Interviewer: What surface does the binder cover?

Designer: Mainly a run of beta strands and adjoining loops on the bacterial DNA-binding protein HU-beta, with the binder's second and third helices lying against it.

Interviewer: The target sequence is: MNKSELIQAISEKADLNKAMAEKALNSLVEVISDELAKGETVALVGFGTFQVSERAARKGRNPQTGQEIDIAASKNPTFKPGKGLKDAVNS

The starting design, an 88-residue minibinder, is: SELNRKILLEALMKVVRKYAPKVKDEDDINDVARVLANILKAADSDKQAFAAINDYLASVDDDVDKKIAMIIFKKARKLYRAYEKAEQ

The two are predicted to dock like this:
Amino acid sequence: MNKSELIQAISEKADLNKAMAEKALNSLVEVISDELAKGETVALVGFGTFQVSERAARKGRNPQTGQEIDIAASKNPTFKPGKGLKDAVNS
Amino acid sequence: SELNRKILLEALMKVVRKYAPKVKDEDDINDVARVLANILKAADSDKQAFAAINDYLASVDDDVDKKIAMIIFKKARKLYRAYEKAEQ
């Protein structure tokens, strides 16, 4: 299912025209992106949690030269599926 | 209240510091602590907060991380209830 098919499915399920379904979907993505950019969390009980995974700066070693290297801190957006979604997939 | 949420956040961070040396990847426990703190800050009620936390803890895939996260939340809630009672 691509984005256009997803919009159509939302339109049918929510009884919205396609233009309104598209606005809702685009707004959902933008709001989640903006919250995660602030270091916040979006929790949808029964579905899952959108969060930021943080990894601290650390030292590593180049396996080719043996030289110590700096591994930068990083942030990664992640999704943690909730029980409801896990059960739906395994039903 | 804001004071109760501050107390719970402090209790969470104290428990995280205690258990962080006992895990393979401290970043995983810090991620859990951050999410729990964010849920507590955003919640409209204790009931809503606990429902969201329980759903999140069920989402933790690694069994060791899940056990540690449940221990962290359970201890933090116990400390929170003790502080709340002492204010009466």
């Amino acid at each position: 299912m691509n984005k256009s098919e997803l919009i159509q499915a939302i339109s049918e399920k929510a009884d919205l025209n396609k233009a309104m379904a598209e606005k809702a979907l685009n707004s959902l993505v933008e709001v989640i992106s903006d919250e995660l950019a602030k270091g916040e969390t979006v929790a949808l009980v029964g579905f899952g949690t959108f969060q930021v995974s943080e990894r601290a700066a650390r030292k590593g070693r180049n396996p080719q030269t043996g030289q110590e290297i700096d591994i930068a801190a990083s942030k990664n957006p992640t999704f943690k599926p909730g029980k409801g979604l896990k059960d739906a997939v395994n039903s | 209240s804001e004071l109760n949420r501050k107390i719970l956040l402090e209790a969470l961070m104290k428990v995280v510091r205690k258990y962080a040396p006992k895990v393979k990847d401290e970043d995983d426990i810090n991620d859990v602590a951050r999410v729990l703190a964010n849920i507590l800050k955003a919640a409209d009620s204790d009931k809503q907060a606990f429902a969201a936390i329980n759903d999140y803890l069920a989402s933790v895939d690694d069994d060791v991380d899940k056990k540690i996260a449940m221990i962290i939340f359970k201890k933090a809630r116990k400390l929170y209830r003790a502080y709340e009672k002492a204010e009466q």

How are the mutants judged?

Designer: Each is compared with the best design so far. All structures and binding effects here are computed, not measured.

Interviewer: What does D25→M do to the binder?

Designer: It is predicted to impair binding. D25 sits in a loop without a lasting target contact, yet the mutant cannot be placed reliably on the target. The contacts don't explain why.

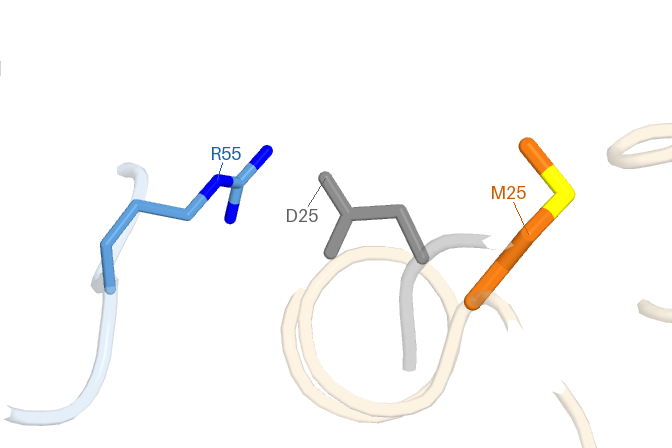
Binder substitution D25→M near target R55, with the old side chain gray, the new one orange and target residues blue. These views use one predicted model apiece and draw its polar contacts as dashes; some don't hold up in repeat predictions, and the text doesn't count them.

Interviewer: And L79→A, in helix 4?

Designer: A large predicted gain, making this the best design so far. Neither side chain holds a contact with the target. Elsewhere, binder K41 gains a salt bridge to target E40, A51 packs against target V45, and D55 hydrogen-bonds to the backbone of target K83, while D61 loses its bridge to target K86. Any effect seems indirect, perhaps through how the helices settle.

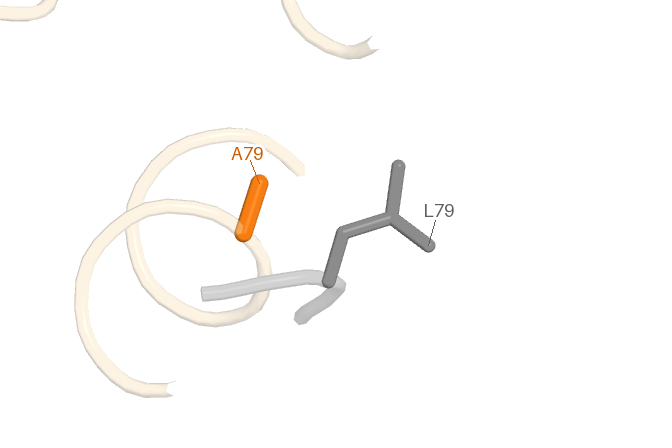
L79→A, with the old binder overlaid on the new pose and no target residue close enough to draw.

Interviewer: With A79 carried forward, what about D28→E in helix 2?

Designer: It is predicted to diminish binding sharply. D28 forms a salt bridge with target R55. Glutamate keeps that and also reaches target K80, but binder A51 and V60 lose their packing against target V45 and K80. The longer side chain may shift the binder.

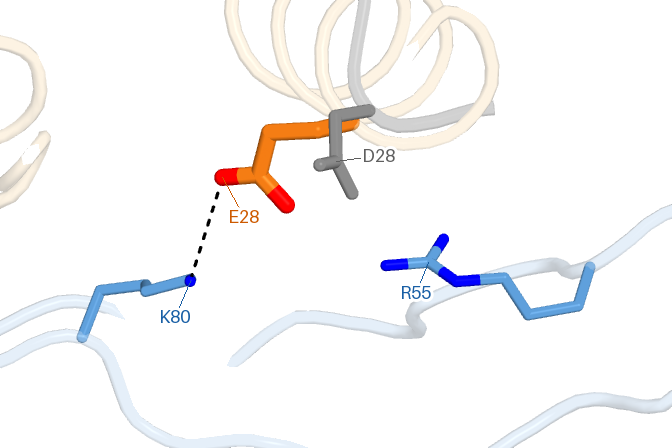
D28→E with target R55 and K80.

Interviewer: How does D55→F in helix 3 fare?

Designer: The predicted loss is large. Binder D55 rests against target V45 and hydrogen-bonds to the backbone at G46 and K83. Phenylalanine is bulky and cannot make those bonds, which may be why no dependable bound structure emerges.

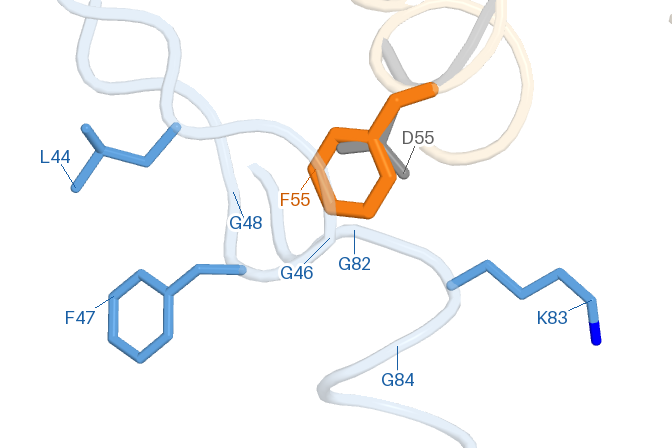
D55→F overlaid on the earlier design's pose, with target residues including G46, F47 and K83.

Interviewer: What happens with D31→R in helix 2?

Designer: This is predicted to be very harmful. Binder D31 packs and hydrogen-bonds with target S53, bonds to the E54 backbone and pairs with R55. The mutant has no trustworthy placement, plausibly because arginine brings a long, positive side chain beside another arginine.

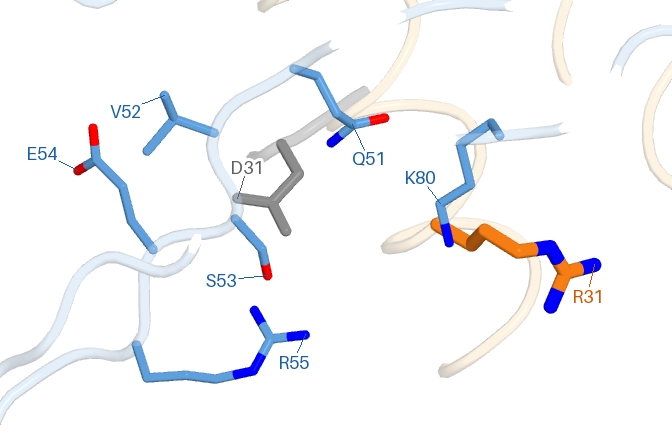
D31→R overlaid on the earlier design's pose, with target Q51 through R55 and K80.

Interviewer: And Y56→V, in helix 3?

Designer: A large predicted loss. The tyrosine lies against target T49, Q51 and K80 and hydrogen-bonds to Q51, whereas valine reaches only T49. Binder D27, D55 and V60 also lose contacts, suggesting that the broad ring helps seat both helices.

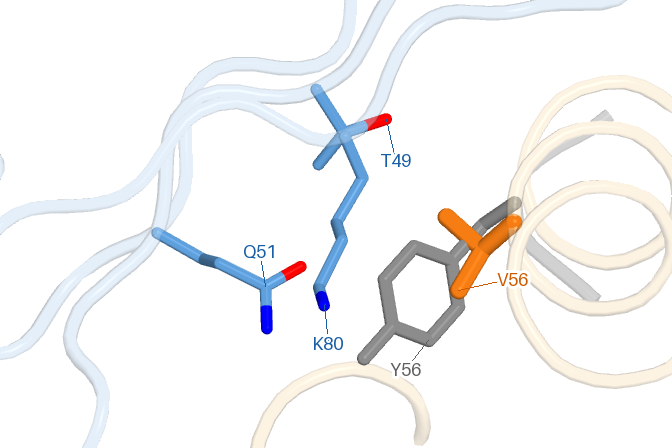
Y56→V with target T49, Q51 and K80.

Interviewer: What about D27→G in helix 2?

Designer: It is predicted to impair binding greatly. D27 leans on target R55 and hydrogen-bonds to the A56 backbone. Glycine offers just a backbone bond to R55, and a new salt bridge from binder D25 to R55 apparently doesn't compensate. Glycine may also loosen the helix.

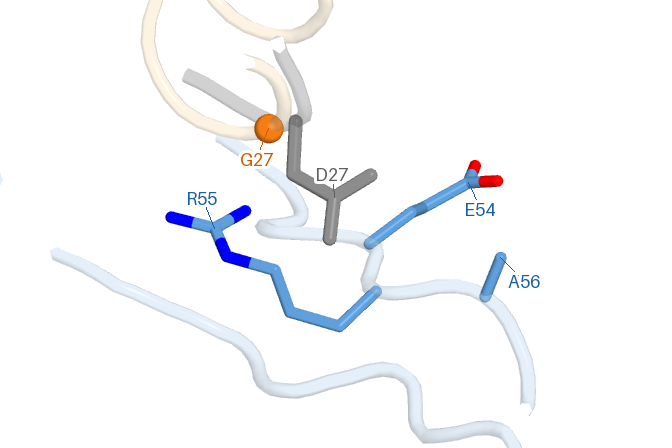
D27→G with target E54, R55 and A56.

Interviewer: How does D31→F compare?

Designer: The substitution is predicted to diminish binding severely, leaving the binder's position uncertain. An aromatic ring cannot reproduce aspartate's polar bonds to target S53, E54 and R55, and probably crowds the strand.

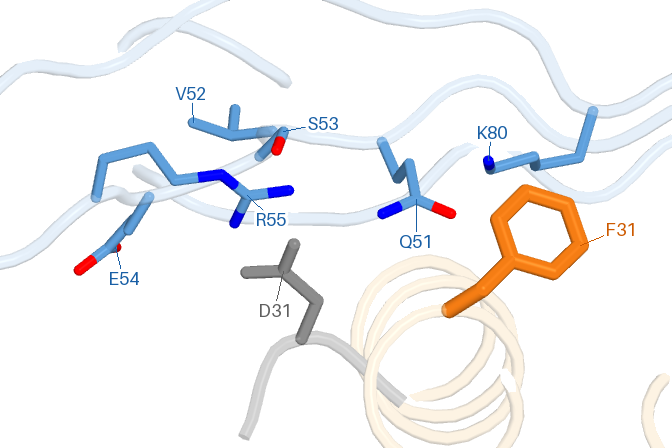
D31→F overlaid on the earlier design's pose, with target Q51 through R55 and K80.

Interviewer: And D28→W?

Designer: A large loss is predicted. Tryptophan gives up the bridge to target R55 and finds no stable partner. Binder D27 takes over that bridge and A58 meets target K83 and K86, but Y56 no longer packs against target Q51, nor V60 against K80. The interface seems to rearrange unfavorably.

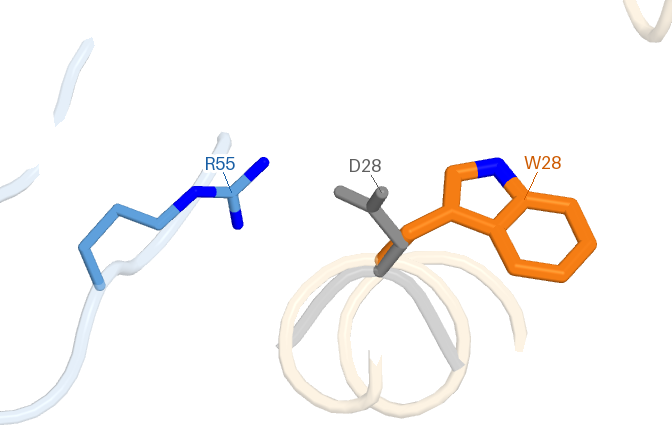
D28→W with target R55.

Interviewer: What does I39→N do in helix 2?

Designer: It is predicted to be harmful. Both side chains only graze target A43, so the contacts say little. Asparagine is more polar and less suited to helices, so the cost may lie within the binder's fold.

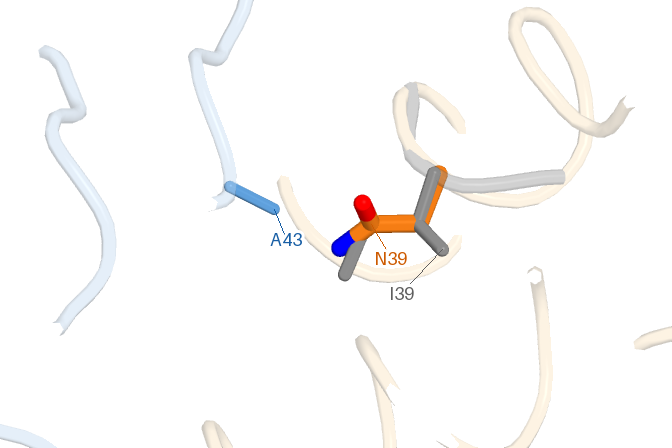
I39→N with target A43.

Interviewer: And K41→H, along the same helix?

Designer: That is predicted to be harmless, though no better, so K41 stays. Its salt bridge to target E40 disappears and histidine makes no lasting contact, which suggests the bridge contributes little.

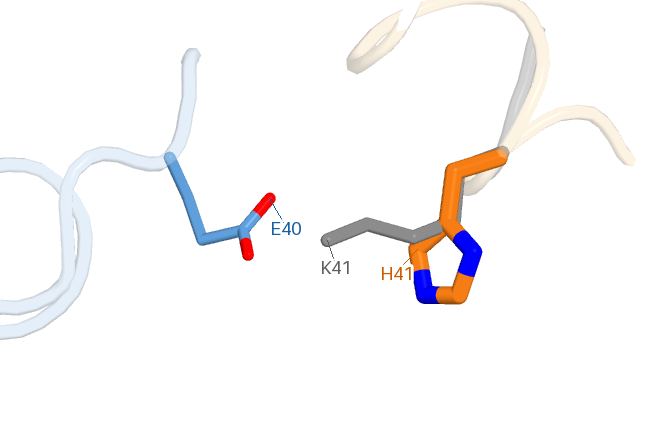
K41→H with target E40.

Interviewer: What about D28→S?

Designer: It is predicted to impair binding markedly. Serine is small but uncharged, and merely brushes target R55 where aspartate forms a salt bridge. Binder A51, Y56 and V60 lose packing too, so smallness alone appears insufficient.

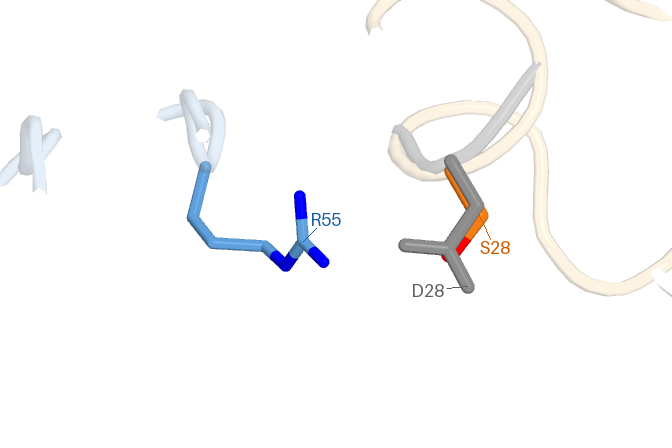
D28→S with target R55.

Interviewer: And reversing the charge with D28→K?

Designer: Another large predicted loss. Lysine hardly meets target R55, which should repel it. Binder D61 regains its bridge to target K86, but D31 loses its hydrogen bond to S53, and K41 and A51 lose their contacts. Together, the mutants here suggest that both aspartate's charge and its short reach matter.

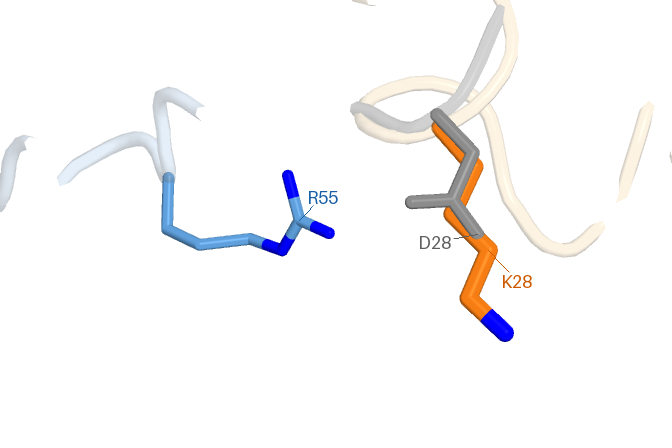
D28→K with target R55.

Interviewer: What does M13→K do in helix 1?

Designer: It is predicted to improve binding, and this mutant becomes the best design so far. Neither methionine nor lysine keeps contact with the target, so the interface offers no explanation.

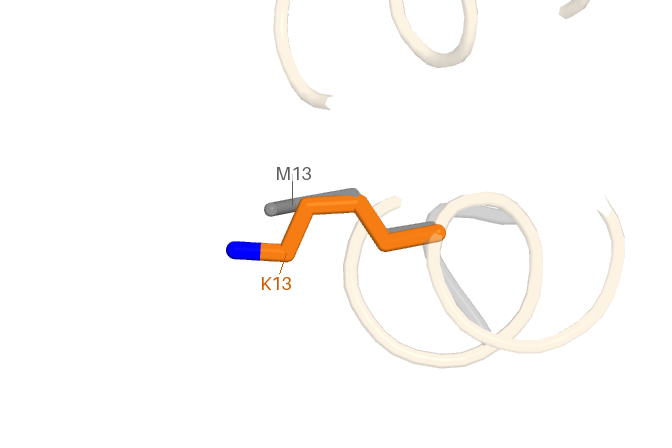
M13→K, with no target residue close enough to draw.

Interviewer: With K13 in place, what if A79→L restores the leucine?

Designer: Predicted binding is essentially unchanged, and A79 stays. Neither residue engages the target. This tempers the earlier gain from alanine: it may depend on the residue at binder position 13, or partly reflect variability in the predictions.

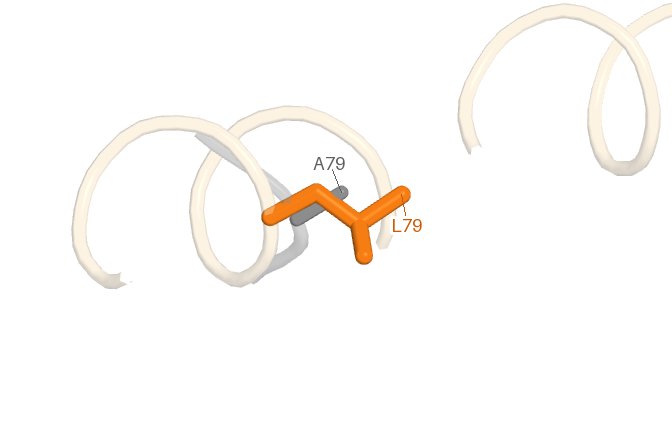
A79→L, with no target residue close enough to draw.

Interviewer: How about D31→E?

Designer: It is predicted to be very harmful. Glutamate keeps the charge and still meets target S53, but turns toward Q51 and abandons the E54 backbone and R55. Binder Y56 loses its hold on Q51, and R34 its bridge to E54. As with arginine and phenylalanine, the side chain is probably too long for this spot.

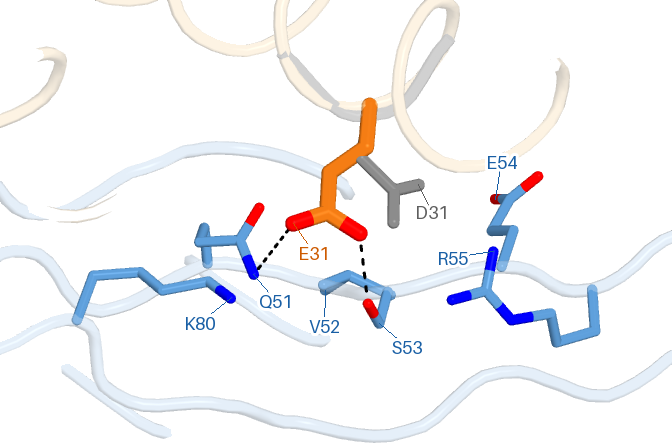
D31→E with target Q51 through R55 and K80.

Interviewer: And R34→I, in helix 2?

Designer: A predicted loss. Binder R34 hydrogen-bonds to the backbone of target V52, and lies along E54 while forming a salt bridge with it. Isoleucine can make neither polar bond and only skims target G39.

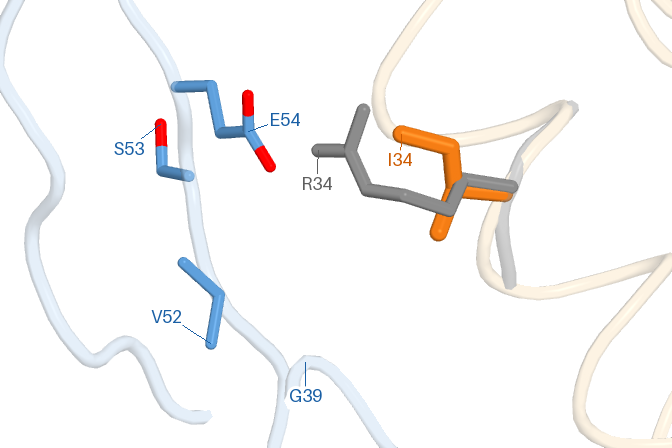
R34→I with target G39, V52, S53 and E54.

Interviewer: What about R34→Q?

Designer: It is predicted to diminish binding as well. Glutamine is polar but holds no contact with the target, suggesting that arginine's reach and positive charge are what suit V52 and E54.

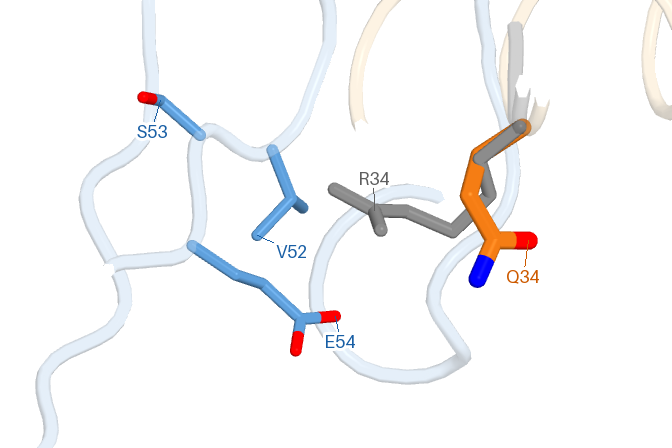
R34→Q with target V52, S53 and E54.

Interviewer: Which design is best overall?

Designer: The one carrying L79→A and M13→K, with a confidently modelled interface and a large predicted gain over the start. Both substitutions lie outside the contact surface.

Its sequence is: SELNRKILLEALKKVVRKYAPKVKDEDDINDVARVLANILKAADSDKQAFAAINDYLASVDDDVDKKIAMIIFKKARKAYRAYEKAEQ

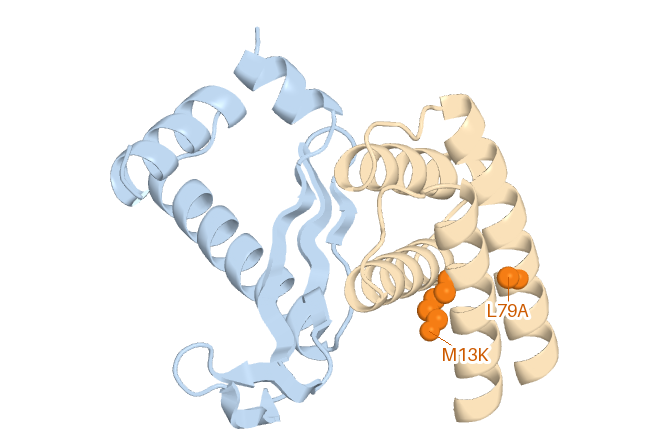
The final complex, with the target pale blue, the binder pale orange and the side chains that differ from the start as orange spheres.

Interviewer: So what does this target want from a binder?

Designer: The predictions favor aspartates at binder positions 27, 28 and 31, gathered around target R55 and the strand that carries it, with arginine at 34 reaching target V52 and E54. On helix 3, they favor aspartate at 55 for the backbone of target G46 and K83, and tyrosine at 56 across T49, Q51 and K80. Binder V35, N38, A51, S59 and V60 add contacts, though their importance is untested, while the K41 bridge looks dispensable.

They disfavor bulky or positive residues at 28 and 31, and even glutamate there. Also best avoided are serine at 28, glycine at 27, a neutral replacement at 34, an aromatic ring at 55 and a small side chain at 56. At the margins, they favor keeping D25 and I39, although neither grips the target.